The target is DNA polymerase III subunit chi from Alphaproteobacteria.

Target sequence: MKVRFYQLTSAPLGKVLPKLLEKIYEQRQRILVLCSNEETVQAFNEGLWTYRPTSFLPHGTSKEGDATNQPIWLSSKVEPLNGATVCVSIEPKKLEELSRFEVVVYLFESSRNAAFISLWQECQNKKIETVFWDQDVEGAWVEKVAAEVG

Starting binder: MEKAIEELKKGNLTEEQEQFVRYLISWYIRYKKFVVEKAPTEEELESELEYAEEIFNSKLEKILQ

Structure prediction before any mutation:
Amino acid sequence: MKVRFYQLTSAPLGKVLPKLLEKIYEQRQRILVLCSNEETVQAFNEGLWTYRPTSFLPHGTSKEGDATNQPIWLSSKVEPLNGATVCVSIEPKKLEELSRFEVVVYLFESSRNAAFISLWQECQNKKIETVFWDQDVEGAWVEKVAAEVG
Amino acid sequence: MEKAIEELKKGNLTEEQEQFVRYLISWYIRYKKFVVEKAPTEEELESELEYAEEIFNSKLEKILQ
């Protein structure tokens, strides 16, 4: 299991998530997007239809079904019905619940980072291969070393 | 879309090509449903439907090369 942390300081989650999903999808990976509740699932589900420069991010939820034909699956439950090997979690879900994934990505805003920093510390203690990305004031991703996280 | 379905039936596609064609068909149906439901004007609806068809045909052509 590899774990990546993306801390959002300047750009909103709704703008960052589609760009991240596009990059993972282009690498031929199947994705579970894990949200806190059904309201959030549906909000992101709708938002992905309007993403630019292209609208081609095939995705679905249990409301529409047909998981096997969706490279991107959004859910409030850890149920990778589309065969996802990558989990993009916007919730601080415990590592034990996500152990089935090859890659776990935590995507979170700096204003609510406490639980995610605790998850990062757990990854360090367990010697899990981990990368922590933060944003500078212009939105560029900057990798943080362990002494800088926190 | 009829060409995509015909190509799937022929069984000449690689596993990767077949999966992508299935993604593309599913996306096309769902994107059009979203556009019909949410487009605020007939002009915007027509524009979005043309866009959906252009994306579909372009991606189908590319994967079948």

All structures and binding effects here are model predictions, so experiments could tell a different story.

## Arg30Glu

Q: Arg30, in the binder's second helix, rests on target Trp49 and hydrogen-bonds to the Gly65 backbone. Is Arg30Glu a predicted upgrade for binding?

A: No, it's a large downgrade, with no reliable pose. The negative charge may clash with target Glu64 and Asp66.

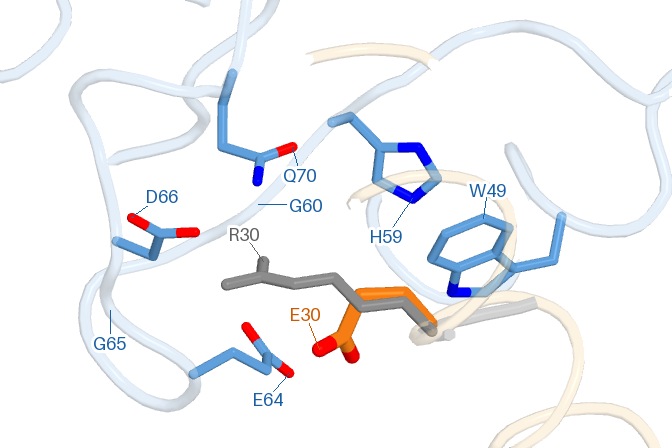
Arg30Glu overlaid on the earlier pose near target Trp49, Glu64 and Gly65, with the old side chain gray, the new one orange and target residues blue. These views use one predicted model apiece and draw its polar contacts as dashes; a bond that most other predictions lack is treated as absent in the text.

## Arg30Phe

Q: Might Arg30Phe, replacing that same arginine, be expected to bind more poorly?

A: Yes, much poorer binding is expected, and the placement is uncertain. A rigid ring may fit badly between target Trp49 and the neighboring loop.

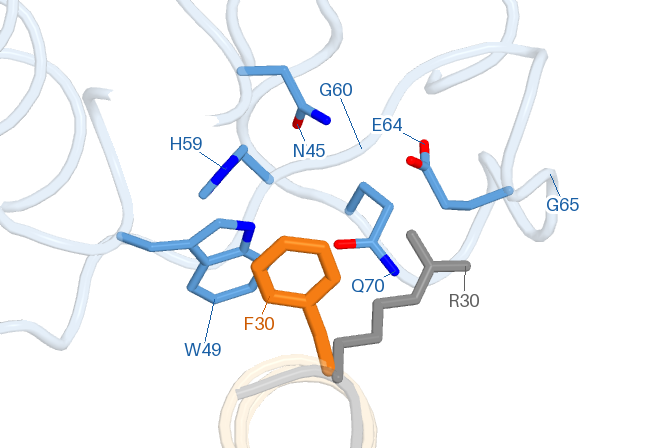
Arg30Phe overlaid on the earlier pose near target Trp49 and Gly65.

## Phe20Ile

Q: Phe20, in the binder's second helix, lies against target Phe56. How would predicted binding shift with Phe20Ile?

A: It would likely weaken sharply. No dependable pose emerges; perhaps isoleucine cannot replace the ring's broad surface.

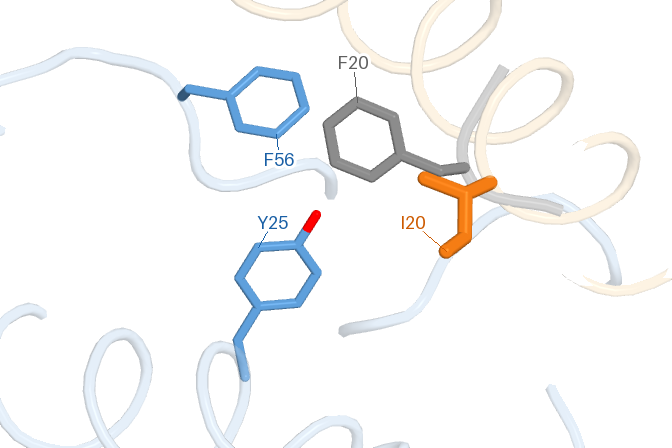
Phe20Ile overlaid on the earlier pose near target Tyr25 and Phe56.

## Leu24Val

Q: One turn along, binder Leu24 also touches target Phe56. Is Leu24Val predicted to be stronger, weaker or unchanged as a binder?

A: Much weaker, with no convincing pose. Valine may be too short, and it is less suited to helices.

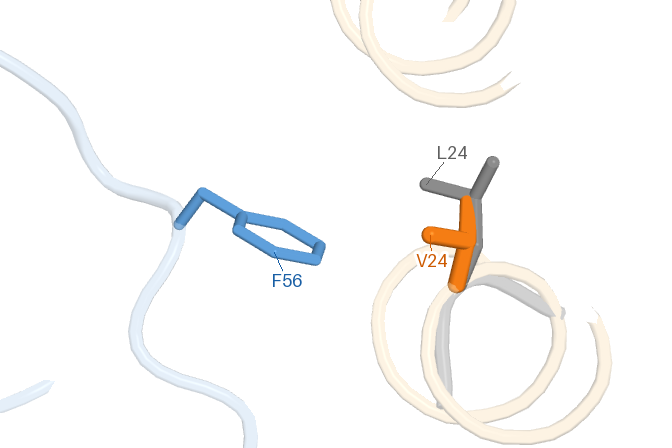
Leu24Val overlaid on the earlier pose beside target Phe56.

## Phe34Asn

Q: Phe34, in the binder's second helix, covers target Trp49 and Thr50. Does Phe34Asn raise, lower or preserve predicted binding?

A: It lowers it greatly, leaving the pose in doubt. A small polar amide probably covers this helical patch poorly.

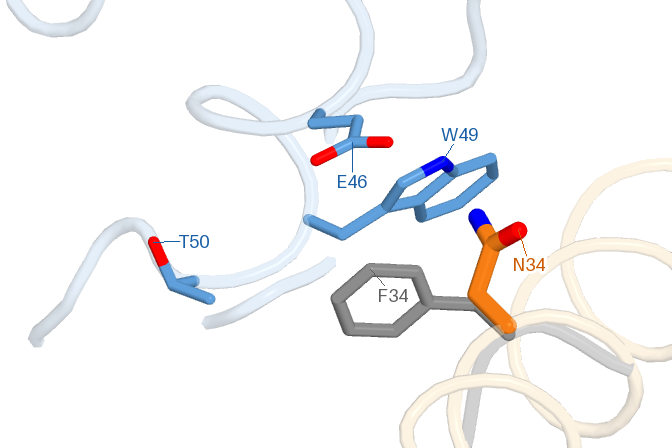
Phe34Asn overlaid on the earlier pose near target Trp49 and Thr50.

## Tyr23Ser/Glu48Asp/Tyr51Leu

Q: Binder Tyr23, in the second helix, touches target Tyr25, Pro58, Asn69 and Pro71 and hydrogen-bonds to target Arg30. In the third helix, Glu48 pairs with target Arg52, and Tyr51 bonds to the Ser55 backbone. Does Tyr23Ser/Glu48Asp/Tyr51Leu give the target a stronger predicted partner?

A: Yes, and it becomes the best design so far. Ser23 bonds to the target's Asn69 backbone, Leu51 meets target Pro53, and Asp48 has no lasting contact. Binder Trp27 and Tyr31 lose target Ser55. These contacts don't explain the gain, and no single substitution can be credited.

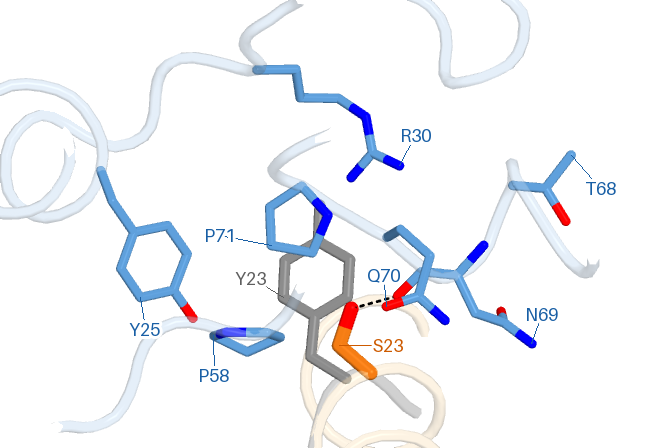
Tyr23Ser near target Arg30, Asn69 and Pro71.

## Leu24Ala

Q: Binder Leu24 still leans on target Phe56. Is Leu24Ala a predicted upgrade over the best design so far?

A: No, it's a downgrade. Alanine still touches Phe56, but binder Ser23 loses its bond to target Asn69. As with valine, there is probably too little hydrophobic bulk.

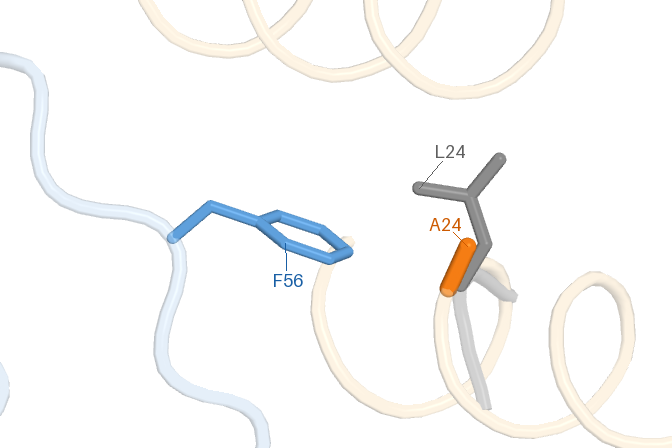
Leu24Ala beside target Phe56.

## Ser23Glu

Q: Binder Ser23 hydrogen-bonds to the target's Asn69 backbone. Might Ser23Glu be expected to bind more poorly?

A: No; it should bind better, and it is carried forward. Glu23 forms a salt bridge with target Arg30 and lies against Asn69 and Pro71. Binder Gln19 gains hydrogen bonds to target Thr68 and Asn69, while binder Phe20 trades target Phe56 for Arg28. Glutamate's reach and complementary charge likely help.

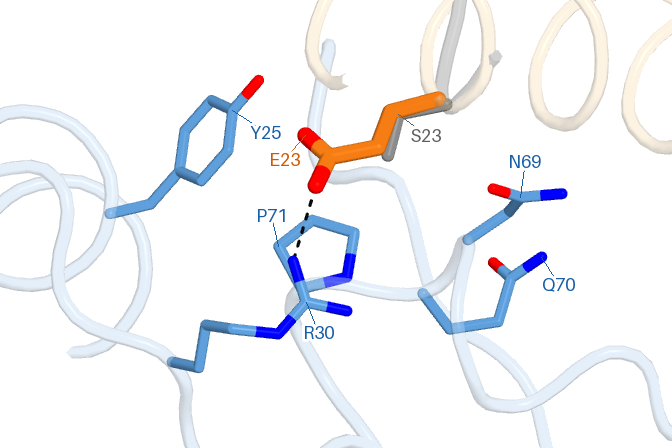
Ser23Glu near target Arg30, Asn69 and Pro71.

## Tyr31Arg

Q: Tyr31, in the binder's second helix, rests on target Trp49. How would predicted binding shift with Tyr31Arg?

A: It would probably strengthen, making this the best design so far. Arginine keeps the packing and adds a hydrogen bond to the Trp49 backbone, a plausible source of the gain. Binder Leu51 also picks up target Thr54.

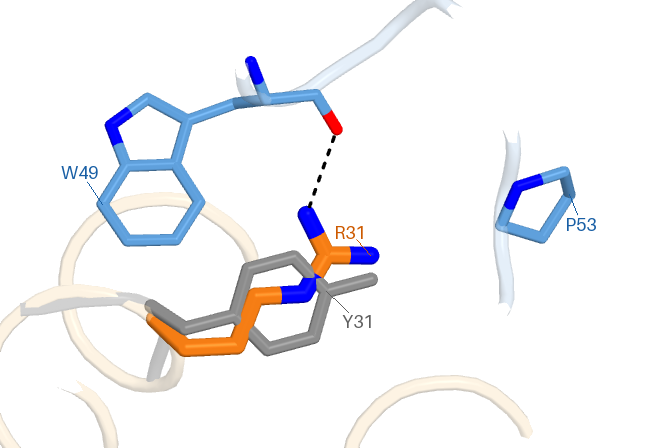
Tyr31Arg beside target Trp49 and Pro53.

## Arg31Ala/Phe34Met/Lys59Arg

Q: Binder Arg31 holds target Trp49, Phe34 covers target Glu46, Trp49 and Thr50, and third-helix Lys59 touches target Phe56. Is Arg31Ala/Phe34Met/Lys59Arg predicted to be stronger, weaker or unchanged?

A: Weaker. Ala31 and Met34 only pack against Trp49, and binder Ser26 and Arg30 lose hydrogen bonds to the target's Glu64–Asp66 stretch. New salt bridges, from binder Arg59 to target Glu26 and binder Arg30 to target Glu64, apparently cannot compensate. The individual effects can't be separated.

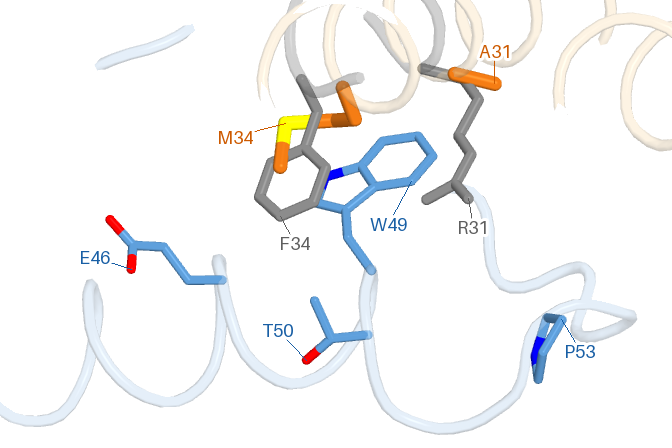
Arg31Ala/Phe34Met near target Glu46, Trp49 and Thr50.

## Arg30Tyr/Ile55Gln/Lys59Tyr

Q: Binder Arg30 now touches target Trp49, Glu64 and Gln70 and bonds to the His59, Glu64 and Gly65 backbone. Third-helix Ile55 and Lys59 flank target Phe56, with Ile55 also on Thr54. Does Arg30Tyr/Ile55Gln/Lys59Tyr raise, lower or preserve predicted binding?

A: It lowers it greatly. Of those bonds, Tyr30 keeps only the one to Glu64. Tyr59 stays on Phe56, but Gln55 leaves it and bonds to the Thr54 backbone. The ring at 30 and the polar group at 55 are both plausible causes.

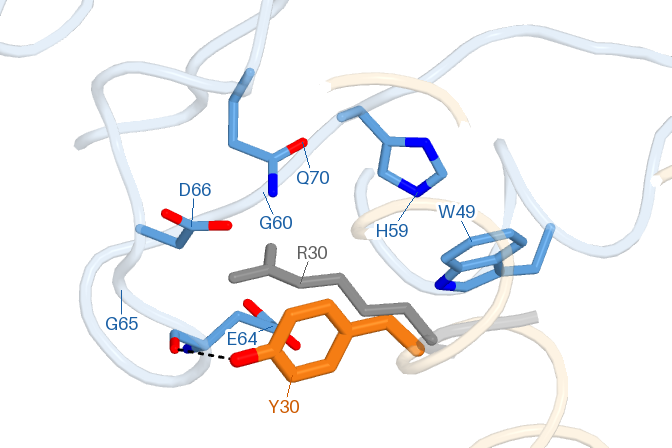
Arg30Tyr near target Trp49, Glu64 and Gly65.

## Arg31Leu

Q: Binder Arg31 both packs against and hydrogen-bonds to target Trp49. Does Arg31Leu make a stronger predicted partner?

A: No, a weaker one. Leucine keeps the packing but cannot form the bond, which probably matters. Binder Ile55 also loses target Phe56, though binder Glu23 gains a bond to target Tyr25.

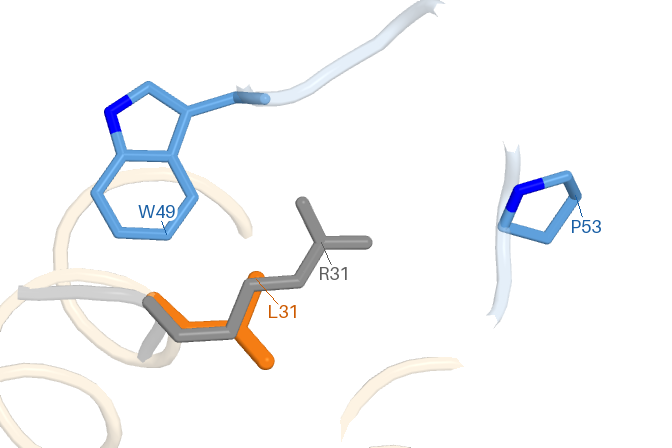
Arg31Leu beside target Trp49 and Pro53.

## Glu16Arg

Q: Glu16, in the binder's second helix, began paired with target Arg28 but now has no stable contact. Is Glu16Arg a predicted upgrade?

A: No, it's a sideways move and is not kept. Arg16 sits near the like-charged Arg28 without evident cost, suggesting this position contributes little.

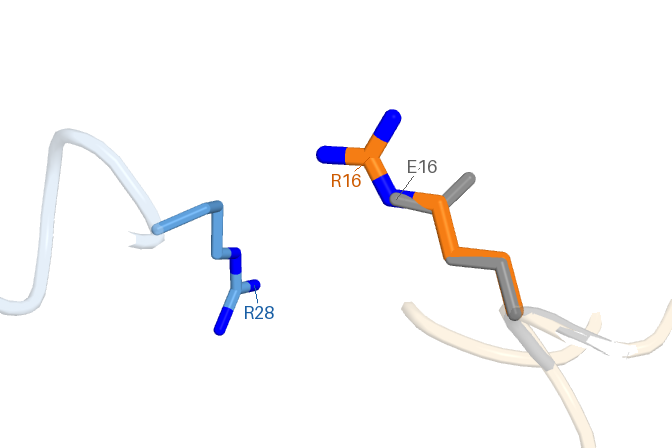
Glu16Arg near target Arg28.

## Arg30Lys

Q: Binder Arg30 bridges target Trp49 and the loop backbone at His59, Glu64 and Gly65. Might Arg30Lys be expected to bind more poorly?

A: No; binding should be similar, and arginine stays. Lysine lies along Trp49 and Glu64 and bonds to target Gln70 and the His59 backbone. Another flexible chain seems to serve.

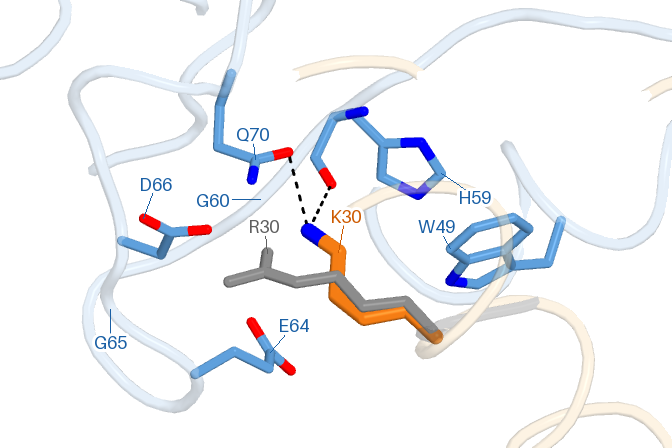
Arg30Lys near target Trp49, His59, Glu64 and Gln70.

## Glu16Met/Glu23Leu/Leu51Ala

Q: Binder Glu16 has no lasting contact, Glu23 pairs with target Arg30, and Leu51 covers target Pro53 and Thr54. How would predicted binding shift with Glu16Met/Glu23Leu/Leu51Ala?

A: It would likely weaken. Met16 grazes target Arg28, Leu23 meets target Phe56, Pro58 and Pro71, and Ala51 loses steady contact. Binder Phe20 returns to Phe56, and Gln19 loses its bond to target Thr68. The missing salt bridge and the lost packing at 51 may both contribute.

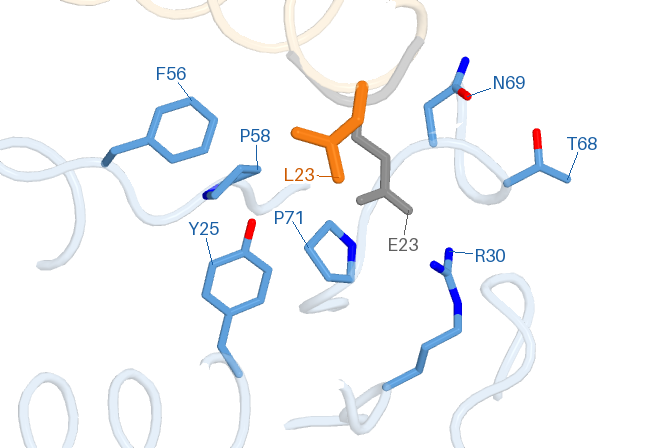
Glu23Leu near target Arg30, Phe56, Pro58 and Pro71.

## Arg30Leu

Q: Binder Arg30 combines packing on target Trp49 with hydrogen bonds to the adjacent loop. Is Arg30Leu predicted to be stronger, weaker or unchanged?

A: Essentially unchanged, so it is not adopted. Leucine touches target Trp49 and Glu64 without any hydrogen bonds. In this design, fit seems to matter more than those bonds or a positive charge.

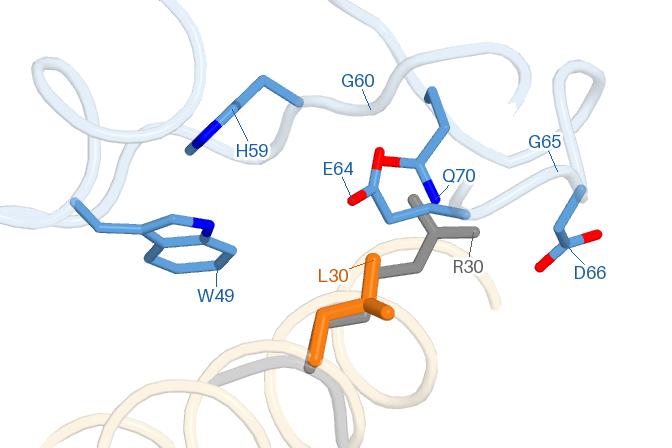
Arg30Leu near target Trp49 and Glu64.

## Leu24Phe

Q: Binder Leu24 sits against target Phe56. Does Leu24Phe raise, lower or preserve predicted binding?

A: It preserves it, and leucine stays. The ring keeps the Phe56 contact, though binder Ser26 loses its bond to target Asp66 and binder Arg30 leaves target Gln70. Leucine's bulk appears to be enough.

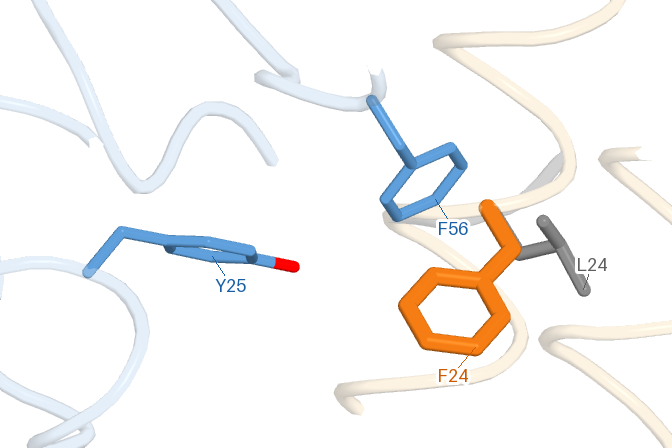
Leu24Phe near target Tyr25 and Phe56.

## Arg31Val

Q: Binder Arg31 meets both the side chain and backbone of target Trp49. Does Arg31Val make a stronger predicted partner?

A: No, a weaker one. Valine, like leucine, only packs against Trp49, again suggesting that the hydrogen bond counts.

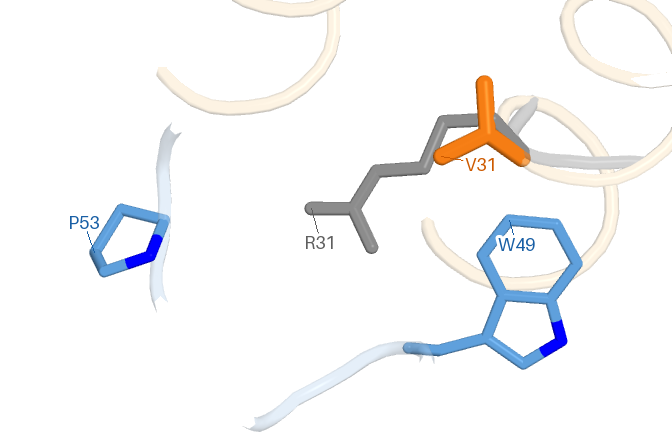
Arg31Val beside target Trp49 and Pro53.

## Glu16Asp/Arg30Val/Arg31Val

Q: Binder Glu16 has no firm contact, while binder Arg30 and Arg31 touch target Trp49 and bond to the target's backbone. Is Glu16Asp/Arg30Val/Arg31Val a predicted upgrade?

A: No, it's a large downgrade. Asp16 remains unengaged, and both valines touch Trp49 without hydrogen bonds. Arg31Val alone cost less, so the other substitutions probably add to the loss, perhaps because adjacent valines destabilize the helix.

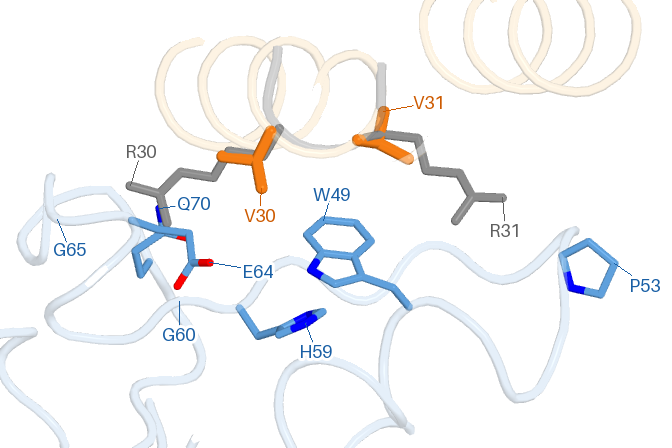
Arg30Val/Arg31Val near target Trp49, Pro53 and Glu64.

## What the predictions favor

The best design overall is Tyr23Glu/Tyr31Arg/Glu48Asp/Tyr51Leu. It has a confidently modelled interface and is predicted to bind far better than the starting binder.

Final binder: MEKAIEELKKGNLTEEQEQFVRELISWYIRRKKFVVEKAPTEEELESDLELAEEIFNSKLEKILQ

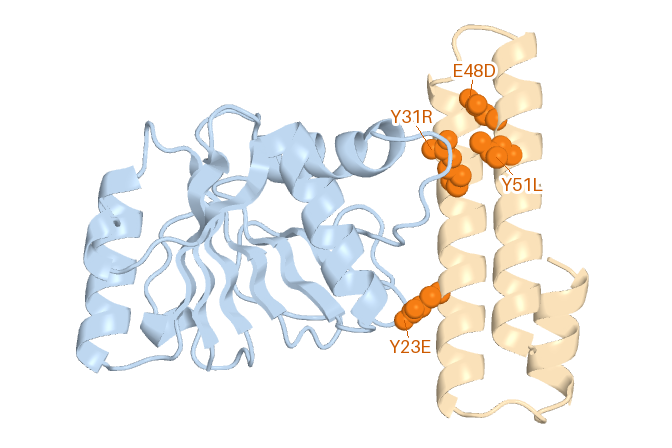
The whole final complex, with the target pale blue, the binder pale orange and side chains that differ from the start as orange spheres.

The predictions favor hydrophobic cover for target Trp49 and Phe56. Binder Trp27, never varied, touches both. Binder position 24 needs leucine or phenylalanine against Phe56, and phenylalanine is favored at 20, against target Arg28, and at 34, over Trp49. Binder Leu51, Ile55 and Lys59 line the target's Pro53–Phe56 loop, though none was tested alone.

Two polar contacts stand out: binder Glu23 with target Arg30, and binder Arg31 with the target's Trp49 backbone. In the final design, binder position 30 accepts arginine, lysine or leucine, and position 16 tolerates a charge reversal.

The predictions argue against small side chains at binder position 24, isoleucine at 20, asparagine at 34 and purely aliphatic residues at 31. They also disfavor glutamate or phenylalanine at 30, though both were tried only in the starting design.